Biochemist: The target is a flavodoxin domain-containing protein from Christensenellaceae bacterium.

Target sequence: MKKIVIYKSKYGATKRYADCIAGKLGCDAFSMDAIKPEKLNLYDIIIIGSNIRMFKIGFSDFVHANADILRDKKIVFFAVGAMPPETLEEQEKLRAEALENFLTDAPMYYLKGDWNKEKMSFFDRLIANMAEKALSKKFPEKVSEFKGSGFSESAIAPIIESVEEIEKG

Starting minibinder: MSLEELAKKLGLDKDPDFRKAVRILREHRRALRRARRLAEKYPDDEEIRRIVKDLEDFERDDYEALARLVEELKKLFQ

Structure prediction before any mutation:
Amino acid sequence: MKKIVIYKSKYGATKRYADCIAGKLGCDAFSMDAIKPEKLNLYDIIIIGSNIRMFKIGFSDFVHANADILRDKKIVFFAVGAMPPETLEEQEKLRAEALENFLTDAPMYYLKGDWNKEKMSFFDRLIANMAEKALSKKFPEKVSEFKGSGFSESAIAPIIESVEEIEKG
Amino acid sequence: MSLEELAKKLGLDKDPDFRKAVRILREHRRALRRARRLAEKYPDDEEIRRIVKDLEDFERDDYEALARLVEELKKLFQ
């Protein structure tokens, strides 16, 4: 089966995960901005990843815009955030907003990314500052848990297993 | 309820970071209006069309992020 990884990344952690996944699968990885959606017709398995920005998965617009191409493909999703959803309820809410109904069976994995204000745009730093101040008031212990780099190469193992299972089936 | 009304109820209207974020959004809207006027004057110019698209995307994405932050803060403190 022909495989491809496509990703939308603002600040690097999503790209790092995409590159690791592509390396393990022996396929190419492309930014969503660098590939025409019609090229996806050449592939059987598409791994789609993006960052999460304020409870919106970054690939949602891409998925909705290209539903007709994606309908006939085997898809595995991953979403990267400094504070990824921890509960099934939170995960299902994000999934429902991001995906089309025909993708309800496609696996989606949530990966921990980075909270690095030095790499954020000025606007995103303002958002981050406000979120940190609010969390510091309500849950002061949680602020220290998400700062810094959360990238973990071993976290991609379930994604690799999911793709390998699709290839066997 | 507007984003500004909700932010005021949460006390964010006095937060320096919130005020800066709102100012940036206003500047984006002004820049977008100017770019759209140029696009009307030069409808076949690809570079102007690209600039308009980029400004539309930035304004939408940044507004959505701020709006979602304010909604999550409402949930957190209610």

Structural biologist: Every structure and outcome here is a computer prediction, with nothing measured at the bench.

Biochemist: How does the mutant A65V+E72F fare?

Structural biologist: The calculation favors it, and it becomes the working design. On the binder's third helix, Ala65 touches the target's Arg53, while valine also reaches Met54 and Ile127. Phe72 keeps glutamate's contact with the target's Phe55 and adds Met54 and Leu135. Both plausibly cover more hydrophobic surface, so neither gets sole credit.

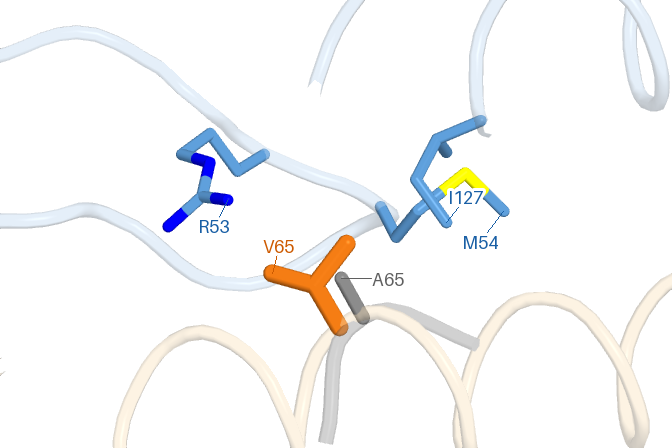
A65V beside the target's Arg53, Met54 and Ile127, with the old side chain gray, the new one orange and target residues blue. In every panel, a dashed line is a polar contact in that particular model; the discussion ignores those that don't recur across predictions.

Biochemist: What about F58E+D61E, earlier in that helix?

Structural biologist: It is favored, and both changes carry forward. Binder position 58 makes no lasting target contact either way. The longer Glu61 gains a salt bridge to the target's Lys8, which may help, although it remains near the target's similarly charged Asp61.

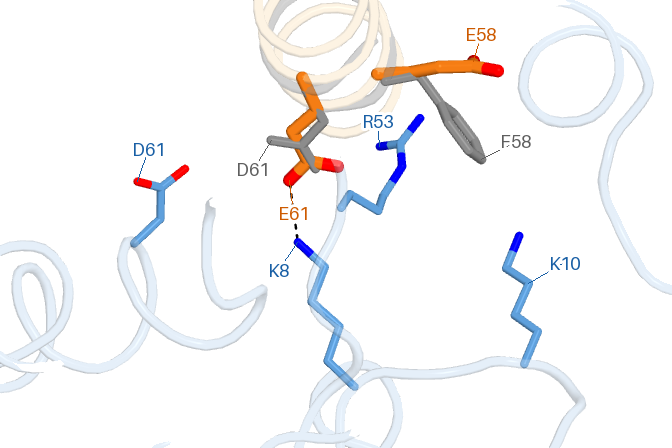
D61E and F58E with the target's Lys8, Lys10, Arg53 and Asp61.

Biochemist: And D17N+E59Y?

Structural biologist: The calculation is essentially indifferent, so the working design stays. Asn17, on the binder's second helix, adds a hydrogen bond to the target's Asn129, but binder Asp15 loses its salt bridge to Lys133, perhaps offsetting that. Position 59 has no steady target contact before or after.

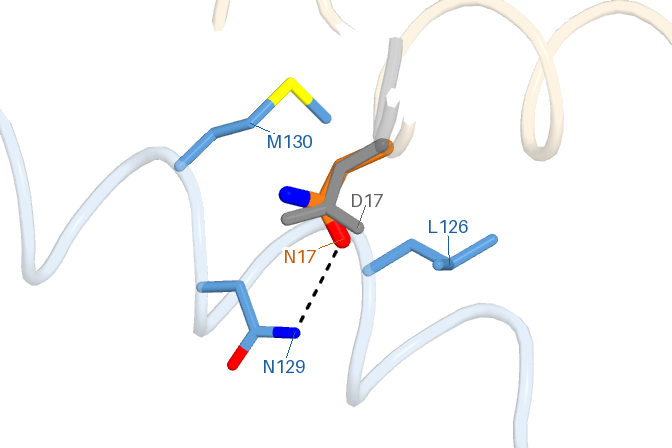
D17N near the target's Leu126, Asn129 and Met130.

Biochemist: What does D17N+K20G do?

Structural biologist: This pair is favored and joins the working design. The binder's Asn17 makes the same trade, while Gly20 gives up most of lysine's packing against the target's Leu126. The partner change evidently matters, but the contacts don't explain the gain.

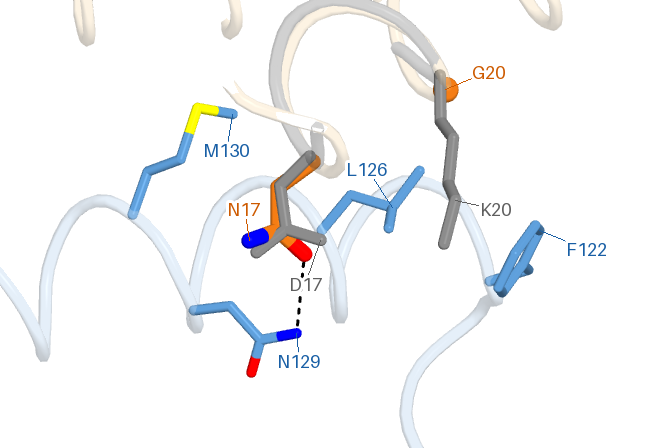
D17N and K20G with the target's Phe122, Leu126, Asn129 and Met130.

Biochemist: How about R60P+F77A?

Structural biologist: It is strongly disfavored and discarded. In the working design, binder Arg60 pairs with the target's Asp61, and binder Phe77 lies against Ala134, Lys137 and Lys138. The mutant cannot be placed reliably on the target. Proline may disrupt the helix, though alanine also removes packing surface.

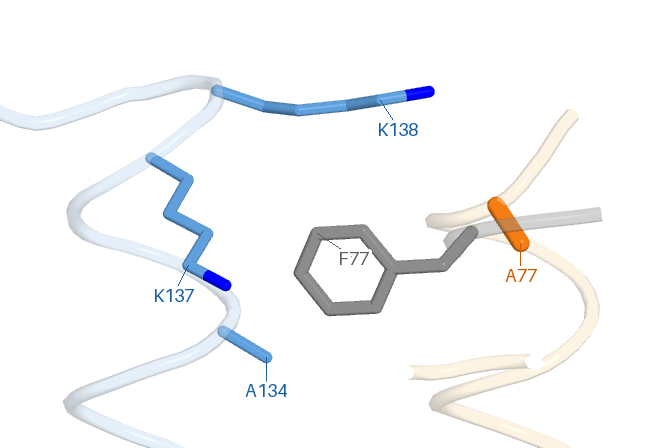
F77A with the target's Ala134, Lys137 and Lys138.

Biochemist: What happens with R68E+L76E?

Structural biologist: The calculation disfavors it heavily. Binder Arg68 hydrogen-bonds to the backbone of the target's Phe55 and forms a salt bridge with Glu97; glutamate does neither. Binder Glu76 loses leucine's packing on Ala134, Lys138 and Phe139. Either loss could be costly.

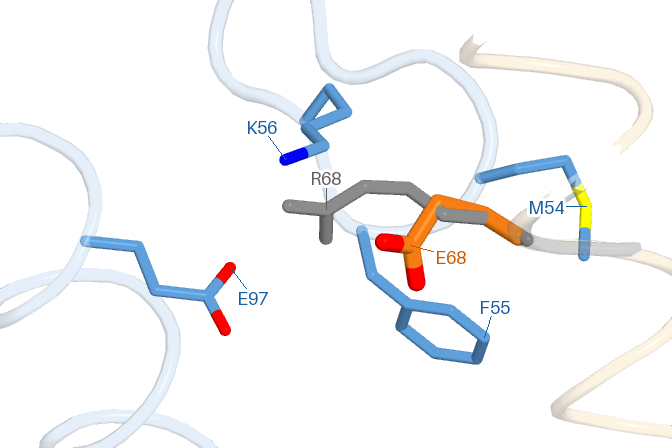
R68E with the target's Met54, Phe55, Lys56 and Glu97.

Biochemist: And D62L+F77Y?

Structural biologist: That one is disfavored. Binder Leu62 still touches the target's Phe123 but lacks aspartate's salt bridge to Arg53, which binder Glu61 picks up. Tyr77 only grazes the target's Ala134, losing most of phenylalanine's packing. This mutant alone cannot separate those effects.

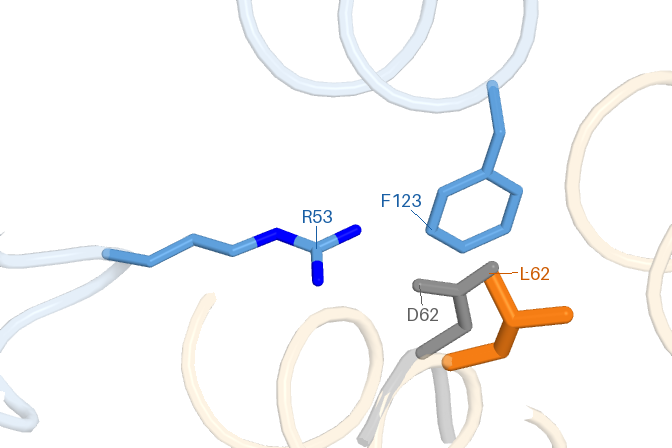
D62L beside the target's Arg53 and Phe123.

Biochemist: Where does F18Y+F77R land?

Structural biologist: About level with the working design, which is retained. Binder Tyr18 rests on the target's Met130 as phenylalanine does, while Arg77 finds no stable partner. Phe77's packing therefore looks dispensable, pointing suspicion toward R60P and D62L in the earlier pairs.

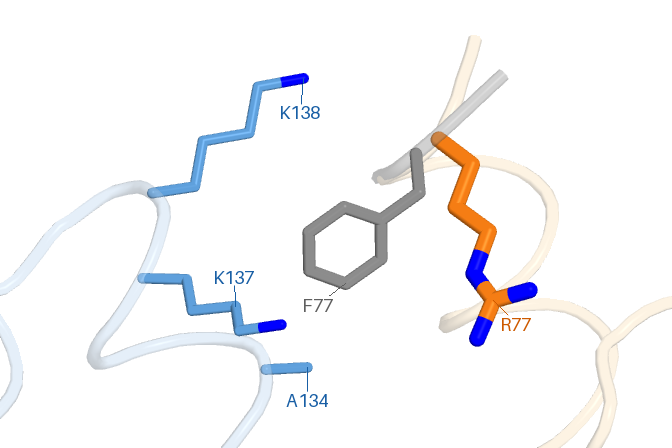
F77R with the target's Ala134, Lys137 and Lys138.

Biochemist: What of R68Q+F72W?

Structural biologist: It is disfavored by the calculation. Binder Gln68 preserves the hydrogen bond to the target's Phe55 backbone but loses the Glu97 salt bridge and Lys56 packing. Binder Trp72 adds contacts with Ala131 and Ala134. Extra coverage may not repay the missing charge, or tryptophan may itself fit poorly.

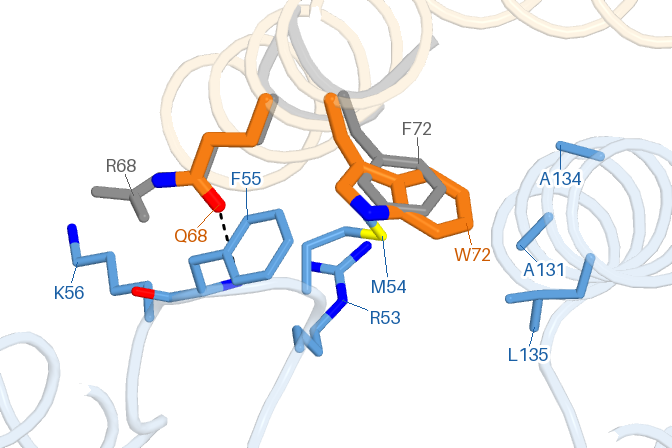
F72W and R68Q with the target's Met54, Phe55, Lys56, Ala131, Ala134 and Leu135.

Biochemist: How does A21L+E61M compare?

Structural biologist: It is disfavored by a wide margin. Binder Ala21 touches the target's Phe123, and leucine extends to Leu126 and Ile127. Uncharged Met61 forfeits the salt bridge to the target's Lys8. Binder Leu66 also leaves Ile127, so crowding by Leu21 may compound the lost charge pair.

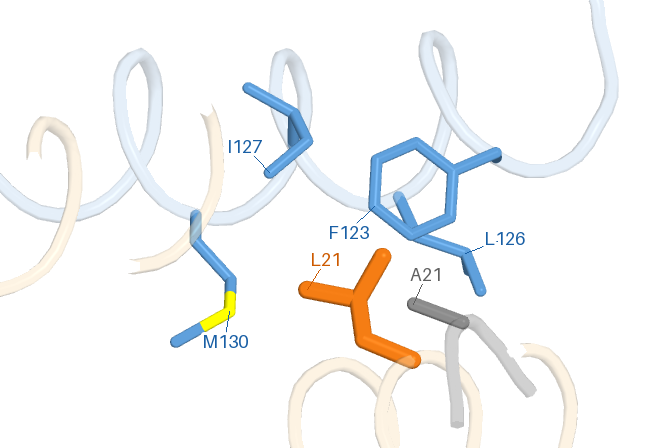
A21L among the target's Phe123, Leu126, Ile127 and Met130.

Biochemist: And E61N+L76K?

Structural biologist: The calculation disfavors this too. Binder Asn61 again lacks the bridge to the target's Lys8. Lys76 retains the target's Phe139 and a backbone hydrogen bond to Lys138, but loses packing on Ala134 and Lys138. A positive charge beside that lysine may also be unwelcome.

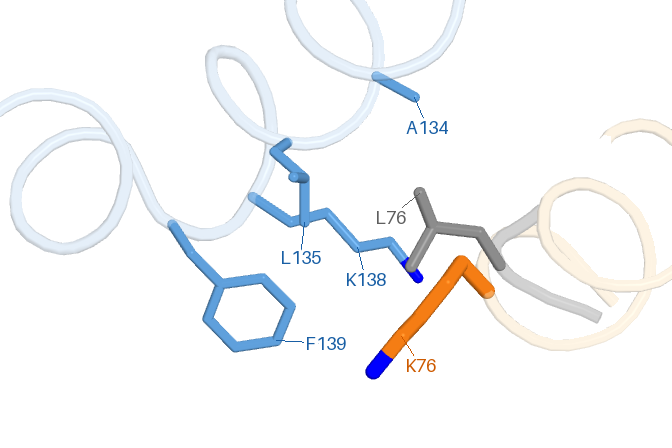
L76K with the target's Ala134, Leu135, Lys138 and Phe139.

Biochemist: What comes of D62Y+L69I?

Structural biologist: A sharply disfavored mutant. Binder Ile69 touches the same target residues as leucine: Met54, Ile127, Met130 and Ala131. Tyr62 loses the salt bridge to the target's Arg53, and binder Glu61 switches there from Lys8. As with D62L, binder Leu25 and Leu66 lose their packing, suggesting Asp62 helps seat the helices, though isoleucine's shape could contribute.

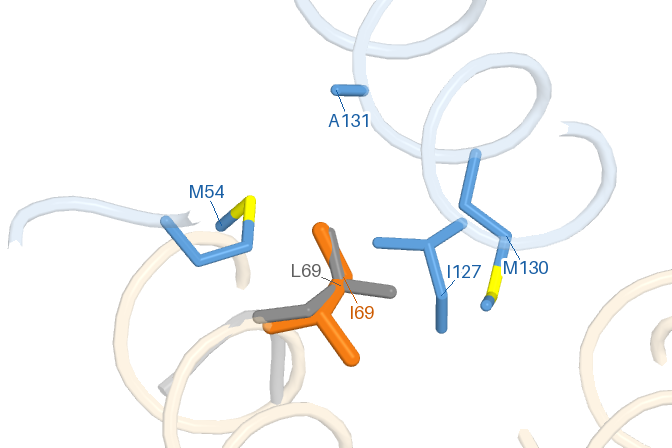
L69I among the target's Met54, Ile127, Met130 and Ala131.

Biochemist: How about E64A+R68Y?

Structural biologist: It is strongly disfavored. Binder Ala64 loses glutamate's salt bridge to the target's Lys56. Tyr68 packs against the target's Met54 and Phe55 but makes neither arginine's backbone hydrogen bond nor its Glu97 bridge. Ring packing seems a poor substitute for this polar network.

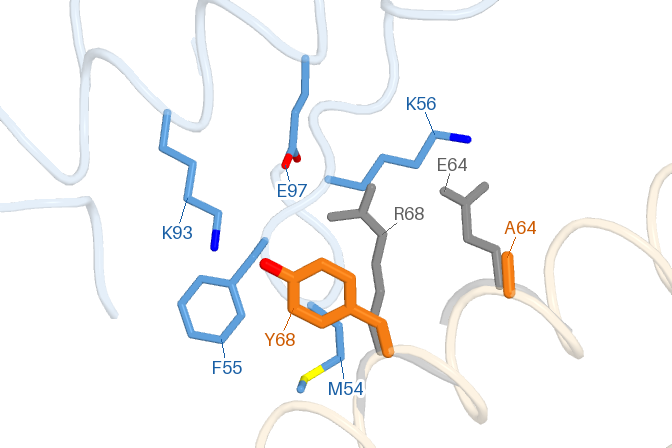
R68Y and E64A with the target's Met54, Phe55, Lys56, Lys93 and Glu97.

Biochemist: What does I24T+L69A give?

Structural biologist: A disfavored result. On the binder's second helix, Thr24 keeps the target's Phe123 but loses Phe122. Binder Ala69 no longer reaches Met130 or Ala131. Both smaller side chains probably leave hydrophobic surface underfilled.

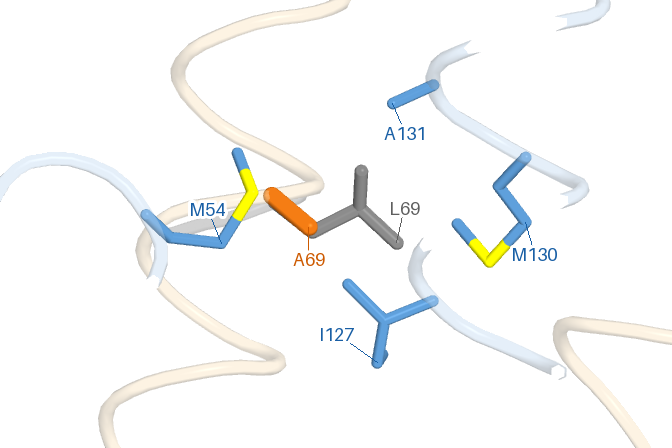
L69A with the target's Met54, Ile127, Met130 and Ala131.

Biochemist: And I24V+F72L?

Structural biologist: The calculation disfavors it. Binder Val24 still touches the target's Phe122 and Phe123, while Leu72 holds Met54 and Phe55 but falls short of Leu135. That suggests the ring's reach matters, although valine's smaller size may also count.

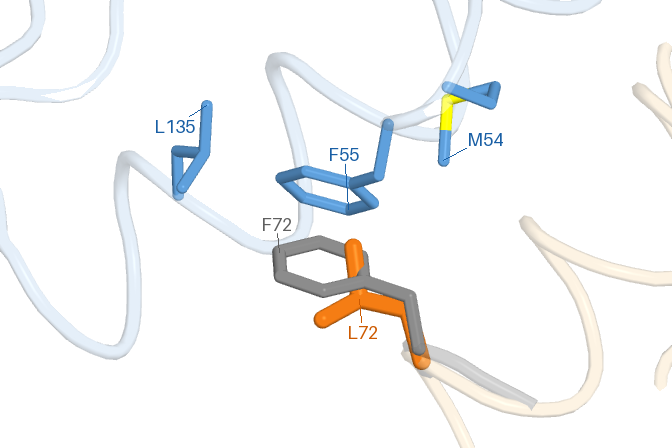
F72L beside the target's Met54, Phe55 and Leu135.

Biochemist: How does L76M+F77Y do?

Structural biologist: It is neither favored nor disfavored, so the working design stands. Binder Met76 preserves leucine's contacts and adds the target's Leu135, while Tyr77 again just brushes Ala134. A flexible hydrophobic side chain appears acceptable at 76.

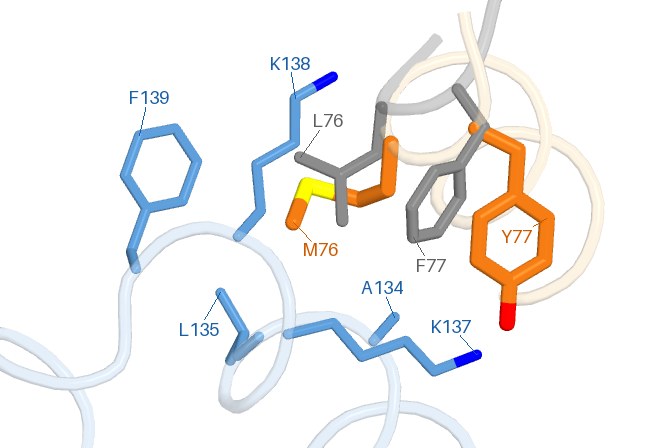
L76M and F77Y with the target's Ala134, Leu135, Lys137, Lys138 and Phe139.

Biochemist: What about L69V+L73M?

Structural biologist: That pair is disfavored. Binder Val69 keeps leucine's target partners, and Met73 settles against the target's Met130, which Leu73 scarcely touches. Elsewhere, binder Val65 loses Phe123 and Phe77 loses Lys138. The contacts give no clear explanation, though valine suits helices less well than leucine.

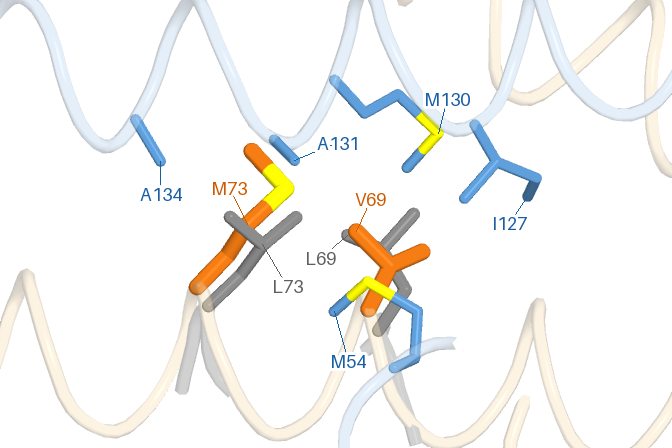
L69V and L73M with the target's Met54, Ile127, Met130, Ala131 and Ala134.

Biochemist: Which design is best overall?

Structural biologist: The working design, carrying D17N+K20G+F58E+D61E+A65V+E72F. The calculation favors it greatly over the start, and its predicted interface is confident.

Final sequence: MSLEELAKKLGLDKDPNFRGAVRILREHRRALRRARRLAEKYPDDEEIRRIVKDLEDEEREDYEVLARLVEFLKKLFQ

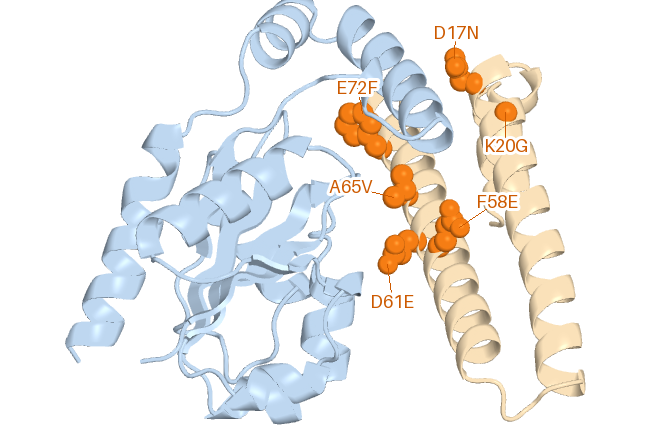
The final complex, with the target pale blue, the binder pale orange and side chains that differ from the start as orange spheres.

Biochemist: What does this target want from a binder?

Structural biologist: The predictions favor a hydrophobic center bordered by matched charges, though paired changes make individual preferences tentative. The binder's Val65, Leu69 and Phe72 cover the target's Met54, Phe55, Ile127 and nearby helix surface. Binder Ala21 and Ile24 meet the target's Phe123, and leucine or methionine at 76 reaches Phe139.

Around that center, the predictions favor binder Glu61 facing the target's Lys8, Asp62 facing Arg53, Glu64 facing Lys56, and Arg68 engaging both Glu97 and the Phe55 backbone. Binder position 77 looks tolerant. The calculation argues against removing those charge pairs, putting proline at 60, enlarging Ala21, charging position 76, or shrinking or reshaping the side chains at 24, 69 and 72.